Engineer: How can a nanobody grip a surface where hydrophobic strand residues lie among charges, beside proline-bearing loops? The target is a Vibrio chalcone isomerase domain-containing protein.

Target sequence: MSWFVFDIYDSKLVTPNGEFEVNADVTPHPLALEIRYLRDISREDLLSATEEQWQKMGITAKKPWRDSLELIFPNIKKGDKLTYITDGEKGRLLFIRHDSDKAEVAGDVADQELNDAFLAIWLSPKTQYPSLRAKLIGWNQ

Starting nanobody: QVQLQESGGGLVQAGGSLRLSCAASGSTVSDYMTTWYRQAPGKQREWVATMYDKDVSLYASSVEGRFTLSRDNAKNTVYLQMNSLKPEDTAVYYCNLATSSASYWGQGTQVTVSS

Predicted complex (target, then binder):
């Protein structure tokens, strides 16, 4: 069931150079990850699913990470969009309600390790969503 | 065909200000994530600032509080206002417009900050 938190109707990875570099570091440059949700998801379920993905990927979550995400994760309604924009050190989460065209800032991630761990769910070679990763990074050349 | 033209670079003394412009033709700038990069001689290209959507900007820590992004939709132009310039800001500045499927670069504009 936690997998449905990251099942999305339409997802896009925007990078300034139009390409994604494959390396051990997931986020060496600015990017935006856009996620449109297909179901209602509570803040708590979003947090639990995130932590579960880290566990499955062998990422040891640090205690302050949940507290940080709890302050910024919204309750999701079907069709809502989250966009995570990052410079590789920090990130900003935008929230766009399904019935609005205006982005709201949900919050910021100031901790680089948390920033990297969050993006790894989507962009790491160890992701539990290898087909989605391939689509996001454009490996259909 | 999308084309980008940077302008506004030049020589300025430390503590001074410059405003860089990135004017687009062939597409609407508000449809893109807009990023400024810079590259100093002998260094790798460095991210400076990104504008995503109407009101959301993110800045490198080295420029936060000194540089400001803005957009003029009527002129189809994105601006980088650079205040309190330092010699370390000396670089060629590049504008990039990107979506999930496209990326366009300008040719760059030189900024030189003298001490």
């Amino acid at each position: 069931m936690s997998w449905f938190v990251f099942d999305i109707y339409d997802s896009k990875l925007v990078t300034p150079n139009g390409e994604f570099e494959v390396n051990a570091d997931v986020t060496p440059h600015p990017l935006a990850l856009e996620i449109r949700y297909l179901r209602d998801i509570s803040r708590e379920d979003l947090l639990s699913a995130t932590e579960e993905q880290w566990q499955k990927m062998g990422i040891t979550a640090k205690k302050p990470w949940r507290d940080s995400l709890e302050l910024i994760f919204p309750n999701i309604k079907k069709g809502d969009k989250l966009t995570y924009i990052t410079d590789g050190e920090k990130g900003r989460l935008l929230f766009i309600r399904h019935d609005s065209d205006k982005a709201e800032v949900a919050g910021d991630v100031a901790d680089q390790e948390l920033n990297d761990a969050f993006l790894a769910i989507w962009l790491s070679p160890k992701t539990q969503y290898p087909s989605l990763r391939a689509k996001l990074i454009g490996w259909n050349q | 065909q999308v084309q980008l033209q940077e302008s506004g670079g030049g020589l300025v003394q430390a503590g001074g200000s410059l405003r860089l412009s990135c004017a687009a033709s062939g597409s609407t700038v508000s449809d893109y994530m807009t990023t400024w990069y810079r590259q100093a001689p002998g260094k790798q290209r460095e991210w400076v600032a990104t504008m995503y959507d109407k009101d959301v900007s993110l800045y490198a820590s080295s420029v936060e509080g000194r540089f400001t992004l803005s957009r003029d939709n009527a002129k189809n132009t994105v601006y980088l206002q650079m205040n309190s310039l330092k010699p370390e800001d000396t670089a060629v500045y590049y504008c990039n417009l990107a979506t999930s499927s496209a990326s366009y670069w300008g040719q760059g504009t030189q900024v030189t900050v003298s001490s």

Analyst: Every structure and outcome here is computed rather than measured. Numbering is sequential along each chain. The binder's CDR2 lies across target Ile85 and Leu94, while CDR1 and CDR3 meet the loop around target Pro16. Each round swaps binder residues in the parent, the best design so far.

Engineer: Would p.Met33Ile + p.Asn96Arg leave binding unaffected?

Analyst: No, predicted binding drops sharply. Binder Met33 rests against target Val14, Thr15 and Pro16, and binder Asn96 hydrogen-bonds to that proline's backbone. The variant has no reliable placement; branched isoleucine or long arginine may crowd the loop.

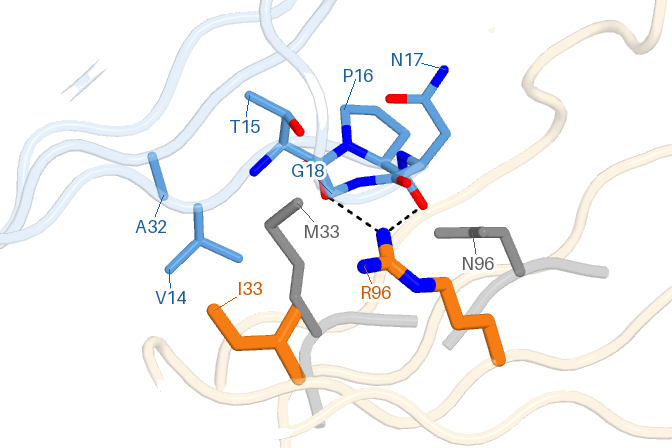
Swaps p.Met33Ile + p.Asn96Arg beside target Val14 to Gly18, with old side chains gray, new ones orange and target residues blue. These views use one predicted model apiece and draw its polar contacts as dashes; a bond that most other predictions lack is treated as absent in the text.

Engineer: Which binds more strongly, p.Tyr52Ile + p.Ser100Tyr or the parent?

Analyst: The parent, by a wide predicted margin. Binder Tyr52 covers target Ala32, Thr83, Ile85 and Leu94 and hydrogen-bonds to Glu34, a bond isoleucine cannot make. Binder Ser100 also gains bulk beside target Lys12. The new contacts are uncertain.

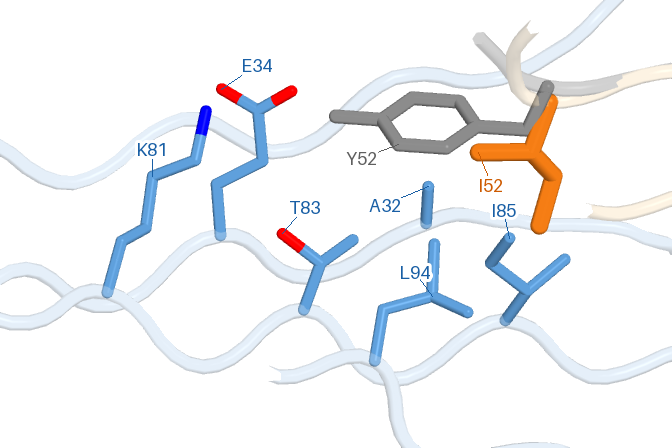
Swap p.Tyr52Ile, overlaid on the parent's pose, near target Glu34 and Ile85.

Engineer: What's the effect of p.Asp53Val + p.Leu58Ile + p.Thr99Met?

Analyst: Strongly negative in the prediction, with no dependable pose. Binder Asp53 and Thr99 only graze the target, whereas Leu58 lies against target Ile85 and Thr86. Altered branching might spoil that fit, but nothing isolates it.

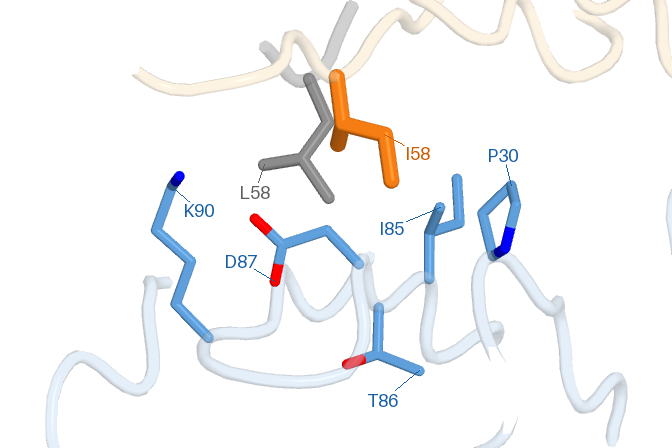
Swap p.Leu58Ile near target Ile85 and Thr86.

Engineer: Is binding unchanged by p.Tyr59His + p.Ala98Asp?

Analyst: No, it is expected to fall steeply, and the docking becomes uncertain. Binder Tyr59 bonds to target Lys90 through its backbone, which histidine retains. Suspicion therefore falls on replacing binder Ala98 with a charge near nonpolar target Val14 and Pro16.

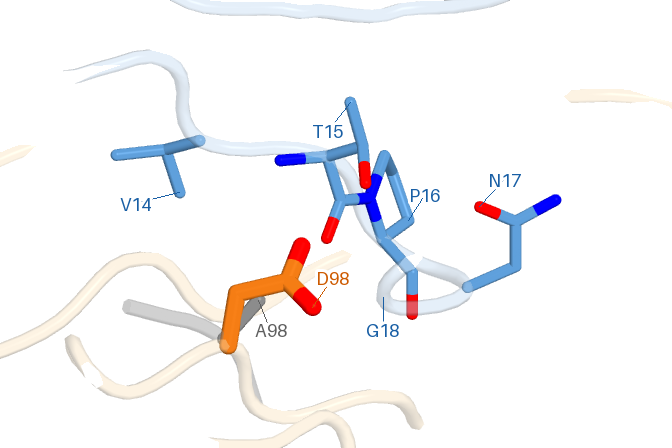
Swap p.Ala98Asp, overlaid on the parent's pose, beside target Val14 to Gly18.

Engineer: Rank p.Tyr52Thr + p.Val56Phe against the parent.

Analyst: The parent is predicted to be far stronger, and the variant's position is unresolved. Threonine probably cannot reach target Glu34 as tyrosine does, and phenylalanine may crowd the spot where valine meets target Leu94.

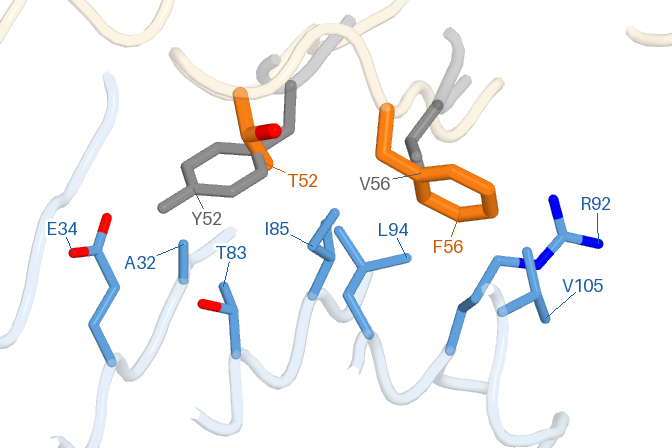
Swaps p.Tyr52Thr + p.Val56Phe near target Glu34, Ile85 and Leu94.

Engineer: What does p.Ser100Asn + p.Ser103Ala do?

Analyst: Positive, as modelled, so both swaps carry forward. Binder Asn100 keeps the contact with target Lys12. Binder Ala103 gives up serine's hydrogen bond to the target Pro16 backbone and rests against Asn17. Elsewhere, binder Asp53 gains a salt bridge to target Lys81 while nearing like-charged Glu34, binder Lys54 meets target Ala103, and binder Tyr52 leaves target Leu94. The benefit may come from this wider resettling.

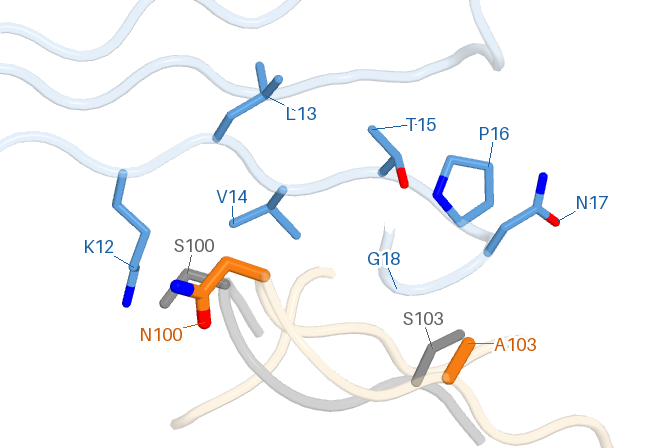
Swaps p.Ser100Asn + p.Ser103Ala near target Lys12, Pro16 and Asn17.

Engineer: Would p.Met33Asn + p.Asp53Gln + p.Asn96Met leave binding as it is?

Analyst: No, computed binding drops heavily, without a trustworthy pose. Asparagine shortens the hydrophobic cover over target Val14 and Pro30, glutamine lacks the charge for target Lys81, and methionine cannot reproduce the hydrogen bond to target Pro16. Any could contribute.

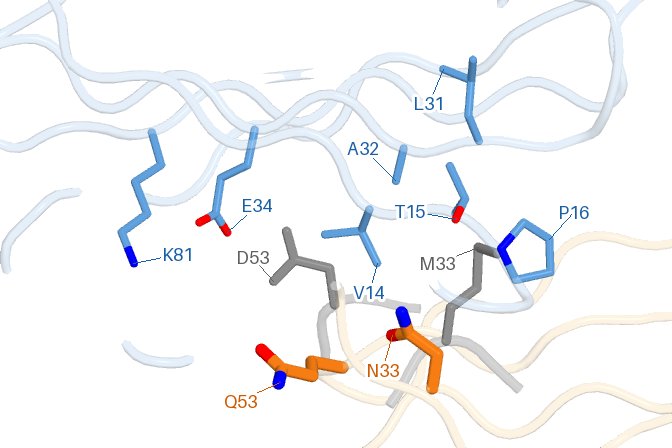
Swaps p.Met33Asn + p.Asp53Gln near target Val14, Glu34 and Lys81.

Engineer: How does p.Thr99Ile + p.Ser101Thr rank against the parent?

Analyst: The parent is predicted to bind more strongly. Binder Ser101 shares a backbone-to-backbone hydrogen bond with target Gly18, which threonine merely brushes; binder position 99 stays peripheral. Binder Asp53 also loses its bridge to target Lys81. These losses may outweigh binder Tyr52 regaining target Leu94.

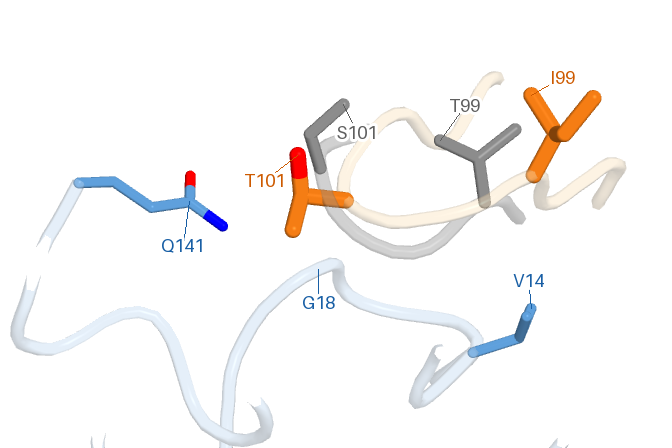
Swaps p.Thr99Ile + p.Ser101Thr near target Val14, Gly18 and Gln141.

Engineer: What's the effect of p.Tyr59Val + p.Ala98Phe?

Analyst: Very negative, by prediction, with no settled placement. Binder Ala98 now sits against target Pro16, where a ring may not fit. Valine could also disturb the binder's backbone bond to target Lys90.

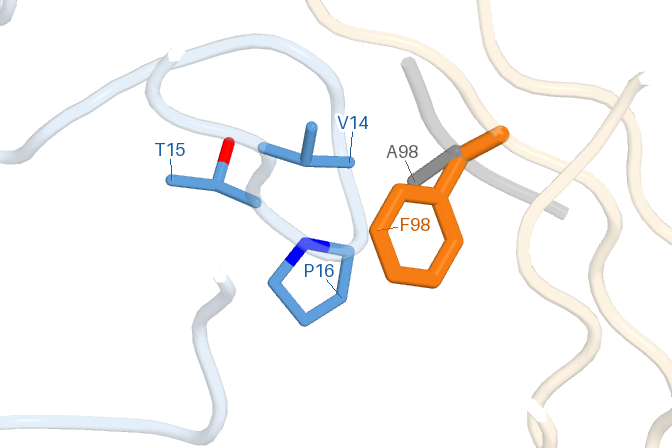
Swap p.Ala98Phe beside target Val14, Thr15 and Pro16.

Engineer: Is it true that p.Asp53Glu + p.Ser101Trp leaves binding unaffected?

Analyst: No, predicted binding rises, and this becomes the parent. Binder Glu53 keeps aspartate's bridge to target Lys81 and hydrogen bond to Thr83, still near Glu34, and its longer chain adds packing against Thr83. Binder Trp101 loses the backbone bond to target Gly18. Glutamate's reach is a plausible explanation, though the swaps are not separated.

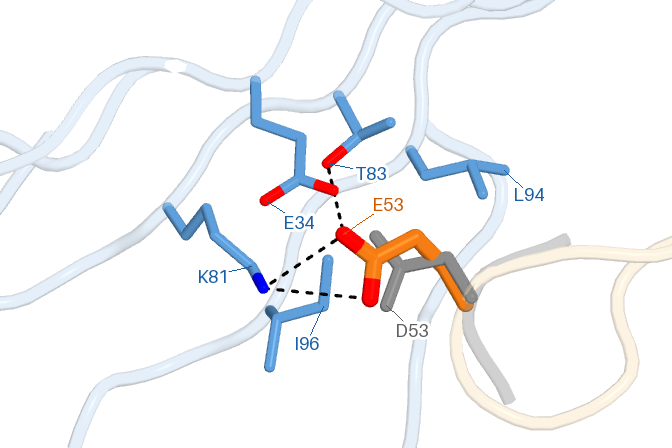
Swap p.Asp53Glu near target Glu34, Lys81 and Thr83.

Engineer: Which is stronger, p.Lys54Arg + p.Val56Leu + p.Ala102Arg or the parent?

Analyst: The variant appears stronger in the model, and all three swaps stay. Lysine lay along target Asp101 to Ala103; binder Arg54 reaches target Leu94, Ile96 and Ala103 and hydrogen-bonds to the Asp101 backbone. Binder Leu56 extends valine's contact with target Leu94 to Ile85 and Arg92. Binder position 102 still only skims target Gly18, so fuller coverage of the strands seems the likelier cause.

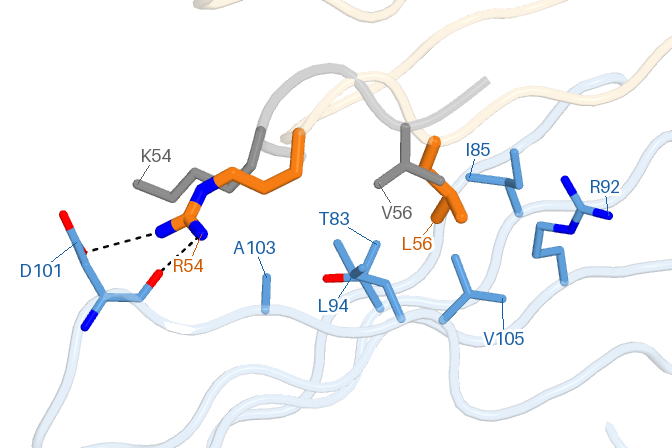
Swaps p.Lys54Arg + p.Val56Leu near target Ile85, Leu94 and Asp101.

Engineer: Briefly, what's the effect of p.Tyr52Met + p.Tyr59His + p.Asn96Ser?

Analyst: Strongly negative, as computed, and the new contacts cannot be assigned. Methionine lacks tyrosine's hydroxyl for target Glu34, and serine may fall short of the target Pro16 backbone. Histidine could in principle preserve the backbone bond to target Lys90.

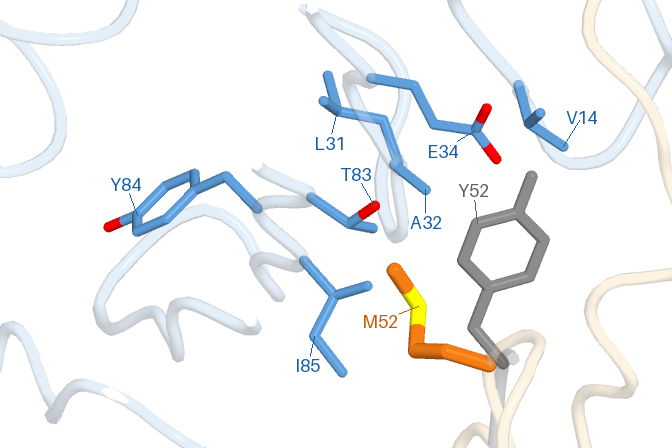
Swap p.Tyr52Met, overlaid on the parent's pose, near target Ala32, Glu34 and Ile85.

Engineer: Would binding be unaffected by p.Ala98Tyr + p.Asn100Ile + p.Arg102Tyr?

Analyst: No, a large drop is predicted, with no convincing pose. The replaced residues meet target Pro16, Lys12 and, faintly, Gly18, respectively. Crowding at binder position 98 would fit the earlier aspartate and phenylalanine results, though all involve companion swaps.

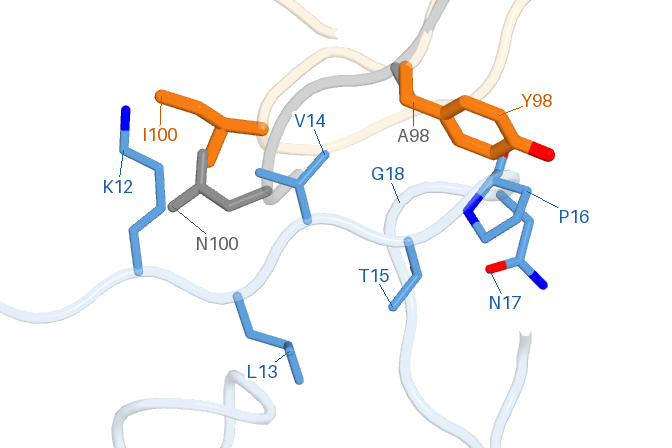
Swaps p.Ala98Tyr + p.Asn100Ile, overlaid on the parent's pose, near target Lys12 and Pro16.

Engineer: Rank p.Arg54Pro + p.Leu56Val against the parent.

Analyst: The parent is modelled as much stronger. Proline keeps none of arginine's steady contacts, and valine retreats to target Leu94 alone. Neighbouring binder Glu53 loses its bonds to target Lys81 and Thr83. Since earlier parents tolerate valine, proline distorting CDR2 is a reasonable suspicion.

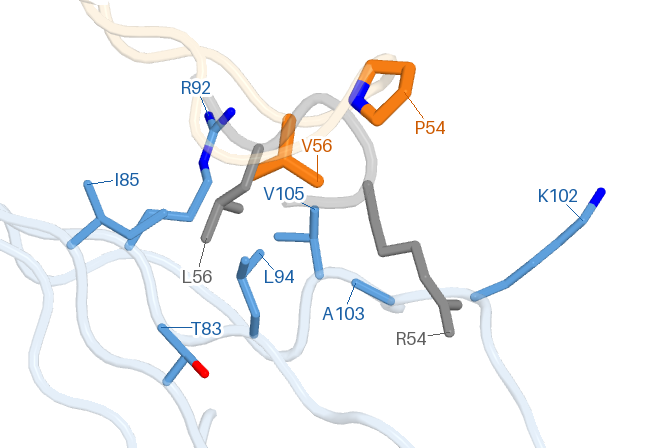
Swaps p.Arg54Pro + p.Leu56Val near target Ile85, Leu94 and Ala103.

Engineer: What's the effect of p.Tyr52Gly + p.Leu56Gln + p.Ala103Gly?

Analyst: Heavily negative in the prediction. Binder Gly52 loses the ring's packing and the bond to target Glu34. Binder Gln56 touches target Leu94 and Val105 but leaves Ile85 and Arg92, while binder Gly103 only grazes the target Asn17 loop. Binder Met33 loses contacts too, suggesting widespread loosening.

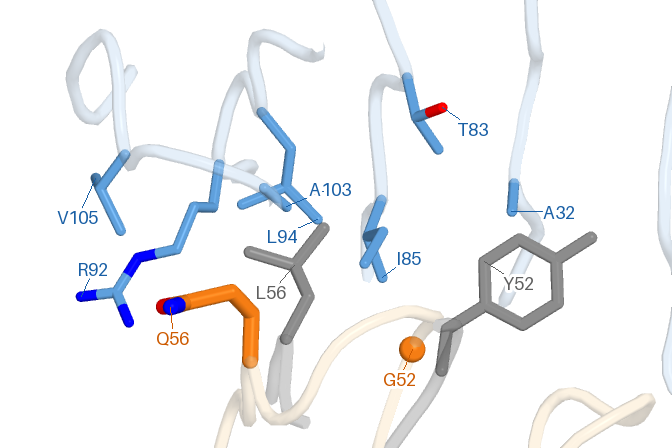
Swaps p.Tyr52Gly + p.Leu56Gln near target Ile85, Leu94 and Val105.

Engineer: Does p.Ala98Val + p.Ala103Leu leave binding unchanged?

Analyst: No, expected binding falls sharply, and the variant cannot be placed reliably. The two alanines sit against target Pro16 and Asn17, where there may be little room for larger side chains, even hydrophobic ones.

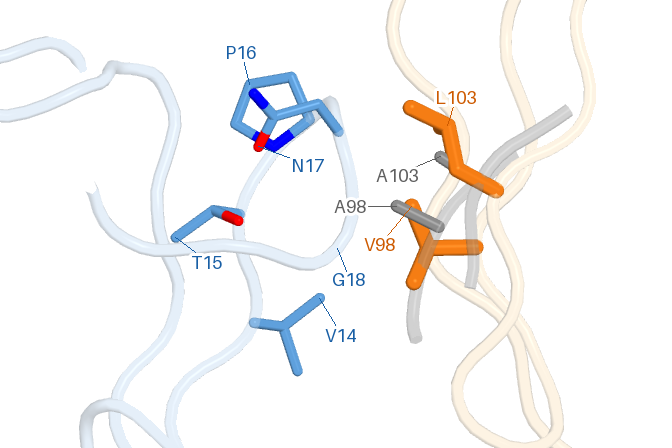
Swaps p.Ala98Val + p.Ala103Leu, overlaid on the parent's pose, near target Pro16 and Asn17.

Engineer: Which design comes out best overall?

Analyst: The one carrying p.Asp53Glu + p.Lys54Arg + p.Val56Leu + p.Ser100Asn + p.Ser101Trp + p.Ala102Arg + p.Ser103Ala. It is predicted to be far better than the start, with moderate confidence in its interface.

Final sequence: QVQLQESGGGLVQAGGSLRLSCAASGSTVSDYMTTWYRQAPGKQREWVATMYERDLSLYASSVEGRFTLSRDNAKNTVYLQMNSLKPEDTAVYYCNLATNWRAYWGQGTQVTVSS

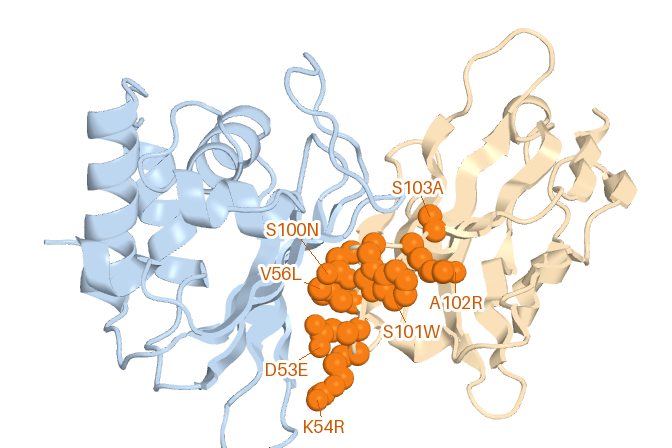
The final complex, target pale blue and binder pale orange, with side chains that differ from the start as orange spheres.

Engineer: What does this target want from a binder?

Analyst: The predictions favor a CDR2 that covers the hydrophobic strands and bonds to their polar edges. That means binder Tyr52 for target Glu34 and Ile85, an acidic binder Glu53 for target Lys81, and binder Arg54 and Leu56 long enough to spread around target Leu94. Binder Leu58 adds packing, flanked by backbone bonds to target Arg92 and Lys90.

Around the target Pro16 loop, they favor the binder's flexible, hydrophobic Met33, hydrogen-bonding Asn96, and small Ala98 and Ala103. They argue against losing the aromatic residue at binder position 52, putting proline at 54, or adding bulk or charge at 98. Because every round combines swaps, these preferences remain inferences.